Changing an antibody Fv against a YceI-like protein

Our target is a lipid/polyisoprenoid-binding YceI-like domain-containing protein from Bacteroidota, or possibly one domain of it. Here is its sequence: MKPILILLGLLFCAQGVAQKYYTKTGKIDFEASVAAFEPVKASHQAVTAILDTDTGDLAILALVKGFRFRNALMEEHFNENYAESDQYPKATFKGNLANFSTDDLGEVKTYTANGTLNFHGQSQEITTKVKLRPEGSTHVLETAFSVAPETFGIEIPSVVSEKISKQINIDVVLTLIKK

Our binder is an antibody Fv, and it starts as: VH: QVQLQQSGPGLVKPSGTLSLTCAVSGASINDGKKWSWVRQSPGRGLEWIGGIRVGVKTRYSPSLKSRVTMSVDQPKNQFSLHLTSVTAADTAVYYCARRRRGALYWGQGTLVTVSS VL: DIQLTQSPSSLSVSVGDRVTITCRASQALISAVAWYQQKPGKAPKLLLYANSNLGSGVPSRFSGSGSGTDFTLTISSLQPEDFATYYCQHSNKQIFFGGGTKVEIK

Structure prediction before any mutation:
């Protein structure tokens, strides 16, 4: 609740003719699997996001404890030993879709998004391709990118380092509705 | 329930080496948690010394880094502190601790006095 | 390095009083703080982790709040066993402690 209110407050400061599309049920999947070992992957289905279609500004918020693993022990280890989600409860992205125009909303179009990903108390600049397509009265936003855990200060113990990929694949799907 | 039991001498001569051991029961030392040493003295209050996690780079307080080492004995489920070249300023109660959820769960403490 | 400044450094209070202790960080914290109670001759005992979550066996009269640079510990109605010294703590790659707040009988 608090993070959503802070995010919405920031977007309200960008008043004017802004139209906002949002979701509270966005999806983020991440995978750190290594072939020959047990899959290391998680899914989050309660991601909050806002796209300001006047400016192309995009904000995404995930509560880290919302990531679900099939293996409950692996989920507990993720939260306690890697993400430290009690200390760092949120993953956030704040960025912009380059050359965005509301005139393009009726078409399938791919944008370059530039922004800052905050996770585990660390910031990393991310550039990713974002596909935006109309779907009925909604717009579906999709993007995929990779990060390394060490850039977020997440240290992988040597005993398990061969079982976890050095690059974490992240897939995001947001079904945005007009606010 | 995780328990931390400290052992080691309570008296160390100046210029000597302070050595303490913390035995862990109720959890494995390599369970992914960070294991810490902290000391407390009237002049400096609570002061973090360092933290160790099995298979990860050990981190030390910058002010003590040149004189301190920590180690893990996995078969004995223990971790240890060594502080060299001690002076009267190192007189303190020394605590081992388990770090979980950003907080510390403390051992009983060992008063170490540096005196001739 | 992060400095944690606790205020007040000491309090003289009576049983039943509401007690508020402040912990101020020298820069905004992205993470949360923990709070400890320490009685003479004893190890510190965890009261609160992640700003507001009660440690095991900690009575509900203890509560915490805060974000950014300002964090508080509150004892809603002081009990005789609450006379002690209280410390705040923040951790990242290192661990930082406040200077302590001694709560003593008036």
């Amino acid at each position: 609740m608090k993070p959503i209110l802070i995010l919405l407050g920031l977007l309200f400061c960008a008043q004017g003719v802004a139209q906002k599309y949002y979701t509270k049920t966005g999806k983020i999947d991440f995978e750190a699997s290594v072939a020959a070992f047990e899959p290391v992957k998680a899914s989050h289905q309660a991601v909050t996001a806002i796209l300001d279609t006047d400016t192309g500004d995009l904000a995404i918020l995930a509560l880290v404890k919302g990531f679900r693993f099939r293996n409950a022990l692996m989920e507990e280890h993720f939260n306690e030993n890697y993400a430290e989600s009690d200390q760092y409860p949120k993953a956030t992205f704040k960025g912009n879709l380059a050359n965005f125009s509301t005139d393009d909303l009726g078409e399938v179009k791919t944008y370059t998004a530039n922004g800052t990903l905050n996770f585990h108390g660390q910031s990393q600049e991310i550039t990713t391709k974002v596909k935006l397509r109309p779907e009925g009265s909604t717009h579906v936003l999709e993007t995929a990118f990779s990060v390394a855990p060490e850039t977020f200060g997440i240290e992988i113990p040597s005993v398990v380092s061969e079982k976890i990929s050095k690059q974490i694949n992240i897939d995001v799907v947001l079904t945005l509705i007009k606010k | 329930q995780v328990q931390l039991q400290q052992s080691g001498p309570g008296l160390v001569k100046p210029s000597g080496t302070l050595s303490l051991t913390c035995a862990v029961s109720g959890a494995s030392i390599n369970d992914g948690k960070k294991w810490s040493w902290v000391r407390q003295s009237p002049g400096r209050g609570l002061e973090w010394i360092g933290g160790i996690r099995v298979g990860v780079k050990t981190r030390y307080s910058p002010s003590l880094k040149s004189r301190v080492t920590m180690s893990v004995d996995q078969p004995k489920n223990q971790f240890s502190l060594h502080l060299t070249s001690v002076t009267a300023a190192d007189t303190a109660v020394y605590y081992c601790a388990r770090r979980r959820r950003g907080a510390l769960y403390w051992g009983q403490g060992t008063l170490v006095t540096v005196s001739s | 390095d992060i400095q944690l400044t606790q205020s007040p450094s000491s309090l003289s209070v009576s049983v039943g009083d509401r007690v508020t202790i402040t912990c101020r960080a020298s820069q905004a914290l992205i993470s949360a703080v923990a709070w400890y109670q320490q009685k003479p001759g004893k190890a510190p005992k965890l009261l609160l982790y992640a700003n507001s979550n009660l440690g095991s066996g900690v009575p509900s009269r203890f509560s915490g709040s805060g974000s950014g640079t300002d964090f508080t510990l509150t004892i809603s109605s002081l009990q005789p066993e609450d006379f002690a010294t209280y410390y705040c703590q923040h951790s990242n790659k290192q661990i930082f402690f406040g200077g302590g707040t001694k709560v003593e009988i008036k």

The site is an acidic patch around Glu80, Glu84 and Asp86, with Glu155 and Pro157 by the heavy chain and Gln87, Tyr88 and Gly121 by the light chain. I mark binder residues HC or LC, numbered sequentially along each chain, and unmarked residues belong to the target. Every structure and every shift in binding here is computed, with no measurement to confirm it. Each step is compared with the best design so far, the baseline.

We begin with HC Lys33Glu/Val54Gln/Val56Tyr/Arg100Ser. HC Lys33 and HC Arg100 both form salt bridges with Glu80, and the lysine also hydrogen-bonds to Asn81. HC Val56 rests against Glu155 and Pro157, while HC Val54 grazes that proline. This variant is one to drop, predicted to bind far worse. It has no reliable placement on the target, but removing two positive partners of Glu80 and adding a negative charge is a plausible cause.

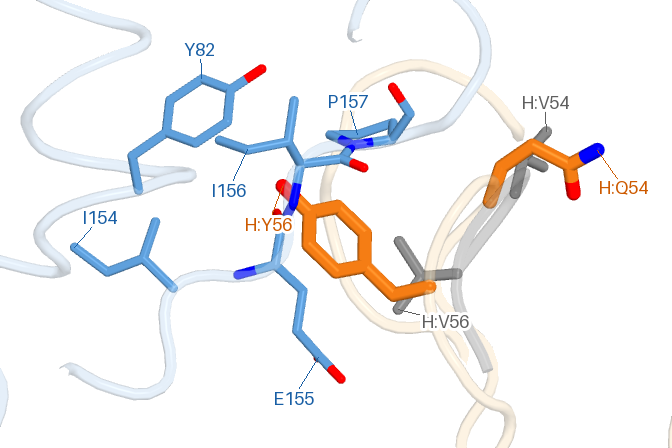
HC Val54Gln/Val56Tyr is laid onto the earlier pose near Glu155 and Pro157, with old side chains gray, new ones orange and target residues blue. Dashes in these pictures mark polar contacts in a single prediction; the text counts only contacts that most of the models share.

Next comes HC Gly32Met/Arg53Lys with LC Ile30Leu/Ala50Ser. HC Gly32 just reaches Asn81, and HC Arg53 hydrogen-bonds to the Asn81 backbone and leans on Pro157. LC Ile30 touches Gly121, and LC Ala50 touches Asp86. Given these changes, predicted binding rises, and this becomes the baseline.

HC Met32 now lies across Asn81, Tyr82 and Pro157, LC Leu30 extends to Gln122, and LC Ser50 hydrogen-bonds to the Asp86 backbone. Nearby, LC Ala32 gains a backbone hydrogen bond with Gln87, and LC Asn92 bonds to Tyr88. These gains seem to outweigh the faint contacts of HC Lys53 and the lost links from HC Asp31 to Asn81 and HC Arg99 to Glu84, though no single change can take the credit.

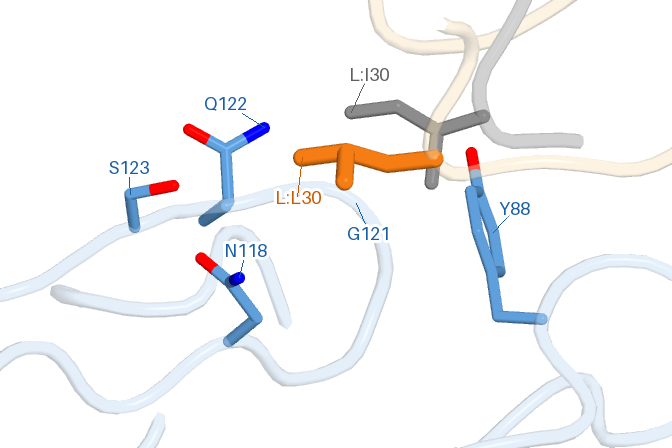
LC Ile30Leu is shown with Asn118, Gly121 and Gln122.

Now take LC Ser31Met/Ser50Tyr. The first serine sits against Gln87 and Tyr88, and the second holds the Asp86 backbone. As a result of this pair, a great deal of predicted affinity is lost. The binder shifts to a different pose, with LC Met31 on His77, Asn81, Tyr82 and Pro157, and LC Tyr50 on Glu155 and Pro157. The original arrangement probably cannot accommodate both larger side chains.

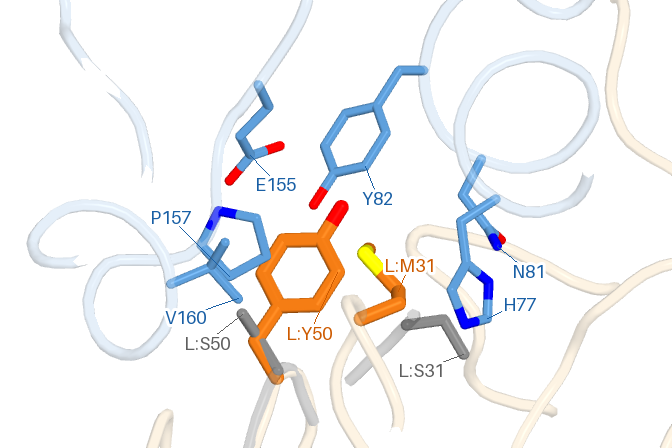
LC Ser31Met/Ser50Tyr appears near Asn81, Tyr82, Glu155 and Pro157, with the old binder laid onto the new pose.

The next step is HC Arg59Ser, at an arginine that forms a salt bridge with Glu155. For predicted binding this is likely a wash, so the baseline stays. The serine makes no lasting contact, but HC Lys57 picks up Glu155, which may compensate.

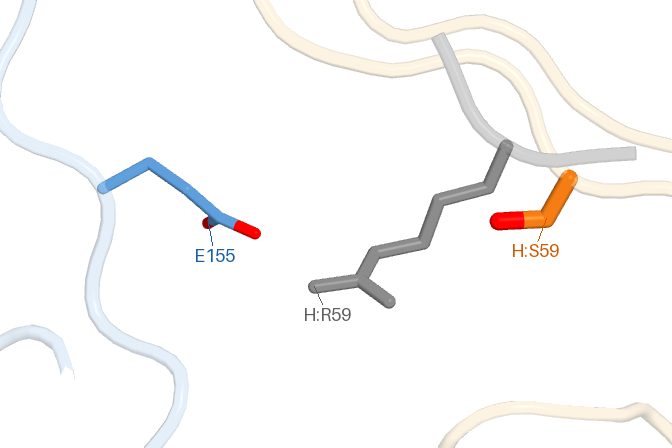
HC Arg59Ser is shown with Glu155.

HC Arg59Lys replaces that same partner of Glu155. This substitution is about neutral for predicted affinity, and we keep the arginine. Lysine preserves the salt bridge, while HC Arg99 loses a hydrogen bond to Gln87. Since serine and lysine both do about as well, the position appears tolerant.

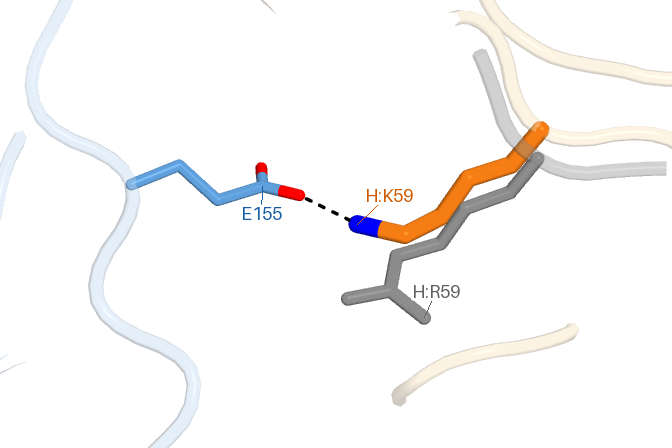
HC Arg59Lys is drawn beside Glu155.

We turn to HC Asp31Ile with LC Ser91Asn. The aspartate only brushes Asn81, and the serine makes backbone and side-chain hydrogen bonds to Gln87. The modeled complex suggests that the pair tightens binding, so both changes join the baseline.

HC Ile31 settles against Pro157, and LC Asn91 keeps the hydrogen bonds while fitting more closely against Gln87. HC Lys33 lets go of Glu80 and Asn81, but HC Lys34 pairs with Glu84, HC Lys57 pairs with Glu155, and HC Lys53 bonds to the Asn81 backbone. Trading an acid for a nonpolar group beside a proline makes chemical sense, although we cannot separate the two changes.

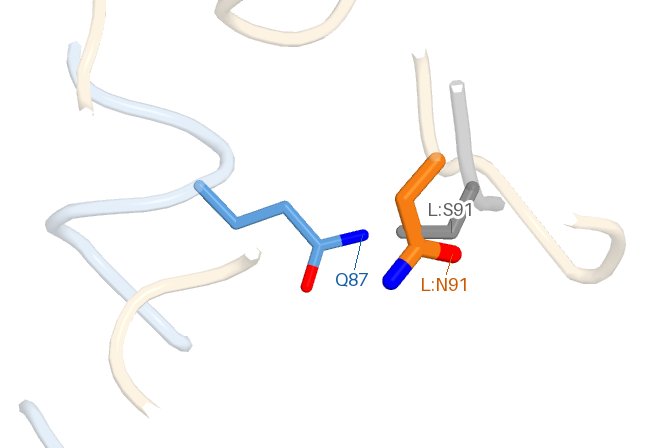
LC Ser91Asn is shown with Gln87.

Consider HC Arg100Ser/Arg101Tyr with LC Ser31Arg/Asn92Arg. The HC arginines form salt bridges with Glu80 and Asp86, respectively. LC Ser31 touches Gln87 and Tyr88, and LC Asn92 hydrogen-bonds to Tyr88 and the Gly121 backbone. We drop this variant, which is expected to bind far worse. No dependable pose emerges. Net charge is unchanged, which suggests that it matters where the arginines sit and what they displace.

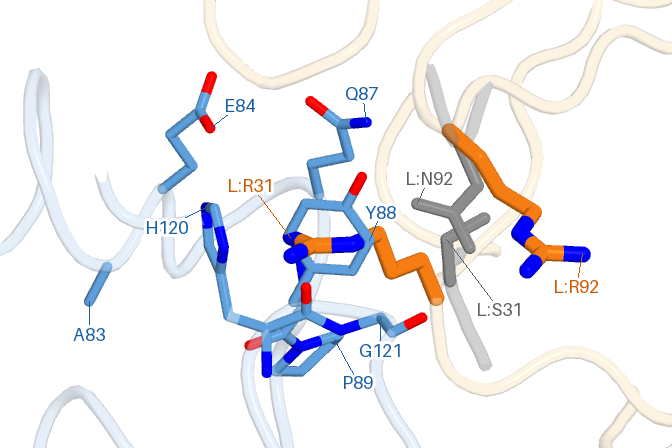
LC Ser31Arg/Asn92Arg is laid onto the earlier pose near Gln87, Tyr88 and Gly121.

Next is HC Met32Ile/Arg101Thr. The methionine covers Asn81, Tyr82 and Pro157, and the arginine lies against Asp86 and pairs with its charge. With these changes, computed binding drops sharply, and the baseline stands. HC Ile32 has no consistent contact, while HC Thr101 touches Asp86 without a salt bridge. Either loss could be responsible.

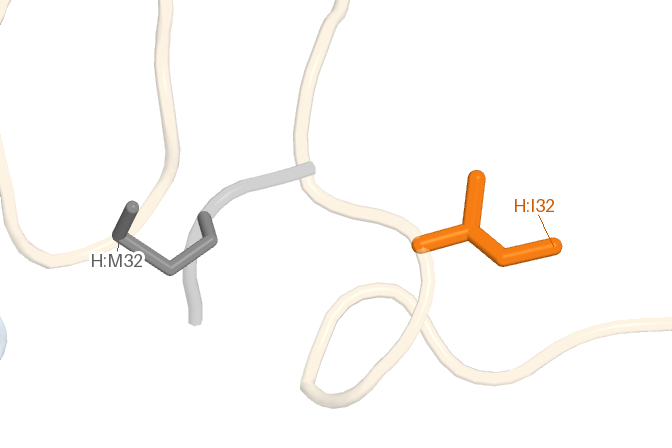
HC Met32Ile is shown with the old binder laid onto the new pose and no target residue near enough to draw.

HC Arg101Leu changes that partner of Asp86 on its own. As a result, much of the predicted affinity is lost, so the arginine stays. Leucine still rests on Asp86 but cannot pair with its charge. Other contacts shuffle: HC Lys33 regains Glu80, HC Arg99 trades Glu84 for Gln87, and LC Asn92 loosens against Gly121. Together with the threonine result, this suggests that Asp86 needs a charged partner and that contact alone is insufficient.

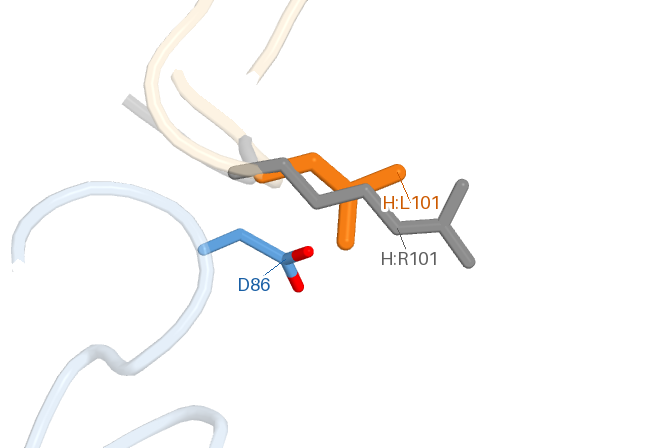
HC Arg101Leu is drawn beside Asp86.

Now we combine HC Gly102Phe with LC Ser50Pro. The glycine grazes Gln87, and the serine sits against Asp86, bonded to its backbone. This is likely a major setback for predicted binding, and neither change is kept. The binder cannot be placed with confidence. Proline lacks the hydroxyl and constrains the backbone, while phenylalanine may crowd a spot suited to glycine, but both explanations are inferences.

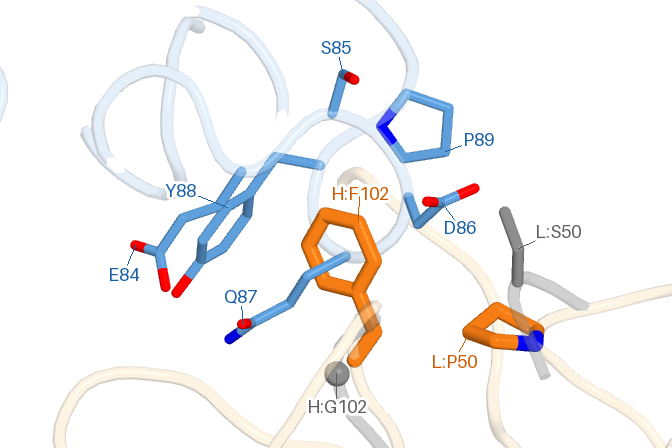
HC Gly102Phe and LC Ser50Pro are laid onto the earlier pose near Asp86 and Gln87.

What about LC Ala32Met? The alanine shares a backbone-to-backbone hydrogen bond with Gln87 and touches Pro89. The substitution reduces predicted affinity, so we keep alanine. Methionine preserves both interactions and presses on Gln87, which also gains a hydrogen bond from HC Arg99. However, LC Ser50, LC Asn91 and LC Asn92 each lose some packing, so the extra bulk may be nudging its neighbors away from the target.

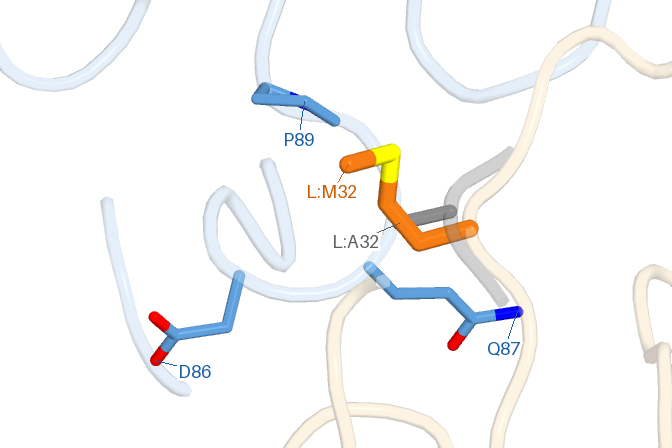
LC Ala32Met is shown with Asp86, Gln87 and Pro89.

Then comes HC Met32Arg/Val56Asn, replacing the methionine on Asn81, Tyr82 and Pro157 and the valine on Glu155. Modeling suggests that this greatly loosens binding relative to the baseline, which stays as it is. There is no trustworthy pose to inspect. Both changes put polar groups where nonpolar ones were packed, so even this acidic site may not welcome a positive charge everywhere.

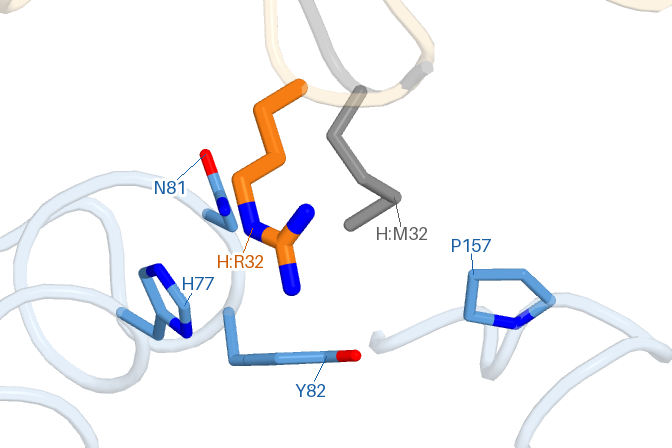
HC Met32Arg is laid onto the earlier pose near Asn81, Tyr82 and Pro157.

The next step is HC Arg99Glu. In the current baseline, this arginine forms a salt bridge with Glu84. The variant is a keeper, predicted to bind better, and it becomes the baseline. Yet HC Glu99 only skims Gln87, and LC Asn91 loses its packing there. The contacts do not explain the gain, although HC Lys34 still pairs with Glu84, which may make the arginine dispensable.

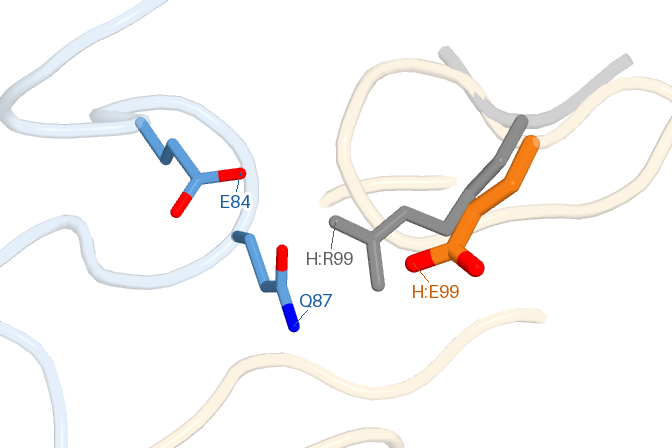
HC Arg99Glu is shown with Glu84 and Gln87.

Now take LC Leu30Met/Tyr49Ser. The leucine lies on Asn118 and Gly121, and the tyrosine, a framework residue, lies on Asp86. Given this pair, predicted binding drops, and the baseline holds. LC Met30 adds Gln122 to its contacts, and HC Arg101 gains a salt bridge with Glu80. But LC Ser49 makes no sustained contact, and packing is lost between LC Ser50 and Asp86 and between LC Ala32 and Pro89. The missing ring is a plausible cause, though it is not tested alone.

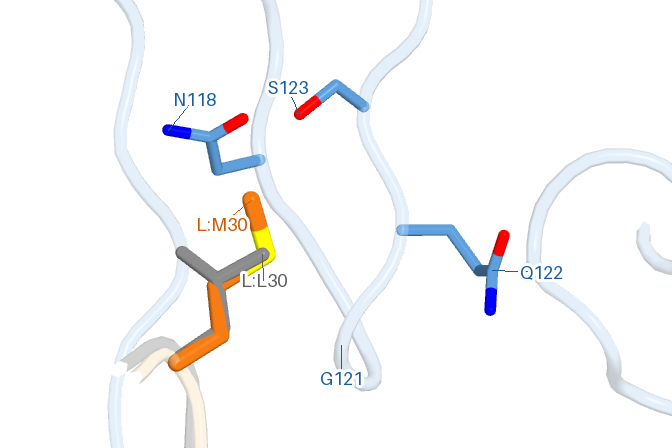
LC Leu30Met is drawn with Asn118, Gly121 and Gln122.

We move to HC Met32Ile with LC Ser50Ala. The methionine spans Asn81, Tyr82 and Pro157, and the serine bonds to the Asp86 backbone. As a result of the two changes, predicted affinity is lost, and neither is kept. HC Ile32 retains Asn81 and Pro157 but misses Tyr82, while LC Ala50 touches Asp86 without the hydrogen bond. LC Tyr49 also leaves Asp86, though HC Lys57 gains packing on Glu155. The shorter reach and the missing hydroxyl could each contribute.

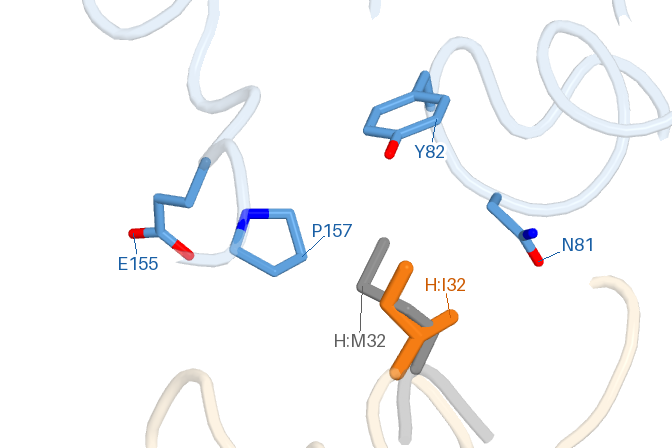
HC Met32Ile is shown with Asn81, Tyr82 and Pro157.

The best design overall therefore carries HC Asp31Ile/Gly32Met/Arg53Lys/Arg99Glu and LC Ile30Leu/Ala50Ser/Ser91Asn. It is predicted to bind far better than the start, and its interface is modeled with confidence. Here is its sequence: VH: QVQLQQSGPGLVKPSGTLSLTCAVSGASINIMKKWSWVRQSPGRGLEWIGGIKVGVKTRYSPSLKSRVTMSVDQPKNQFSLHLTSVTAADTAVYYCARERRGALYWGQGTLVTVSS VL: DIQLTQSPSSLSVSVGDRVTITCRASQALLSAVAWYQQKPGKAPKLLLYSNSNLGSGVPSRFSGSGSGTDFTLTISSLQPEDFATYYCQHNNKQIFFGGGTKVEIK

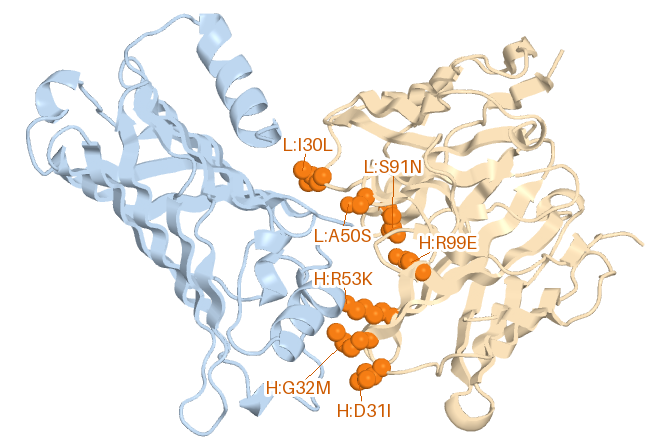
The whole final complex shows the target in pale blue and the binder in pale orange, with side chains that differ from the start as orange spheres.

So what does this target want? The predictions favor positive charge in particular places, most clearly HC Arg101 against Asp86. HC Arg100 pairs with Glu80 and HC Lys34 with Glu84, though neither is tested alone. Elsewhere it is optional: HC position 59 tolerates serine, and HC position 99 does better with glutamate than with arginine.

They also favor a long, flexible, nonpolar side chain at HC position 32, spanning Asn81, Tyr82 and Pro157, with HC Val56 resting on Glu155. On the light chain, they favor the ring of LC Tyr49 and the small hydroxyl of LC Ser50 at Asp86, LC Leu30 against Asn118 and Gly121, and hydrogen-bonding amides at LC Asn91 and LC Asn92 for Gln87, Tyr88 and Gly121. Most of that evidence comes from combined changes.

The clearest things to avoid in these predictions are removing the charge at HC position 101 and adding bulk at LC position 32. With less certainty, they also argue against enlarging LC Ser31, LC Ser50 or HC Gly102, which sit close to the target loop running from Asp86 to Pro89.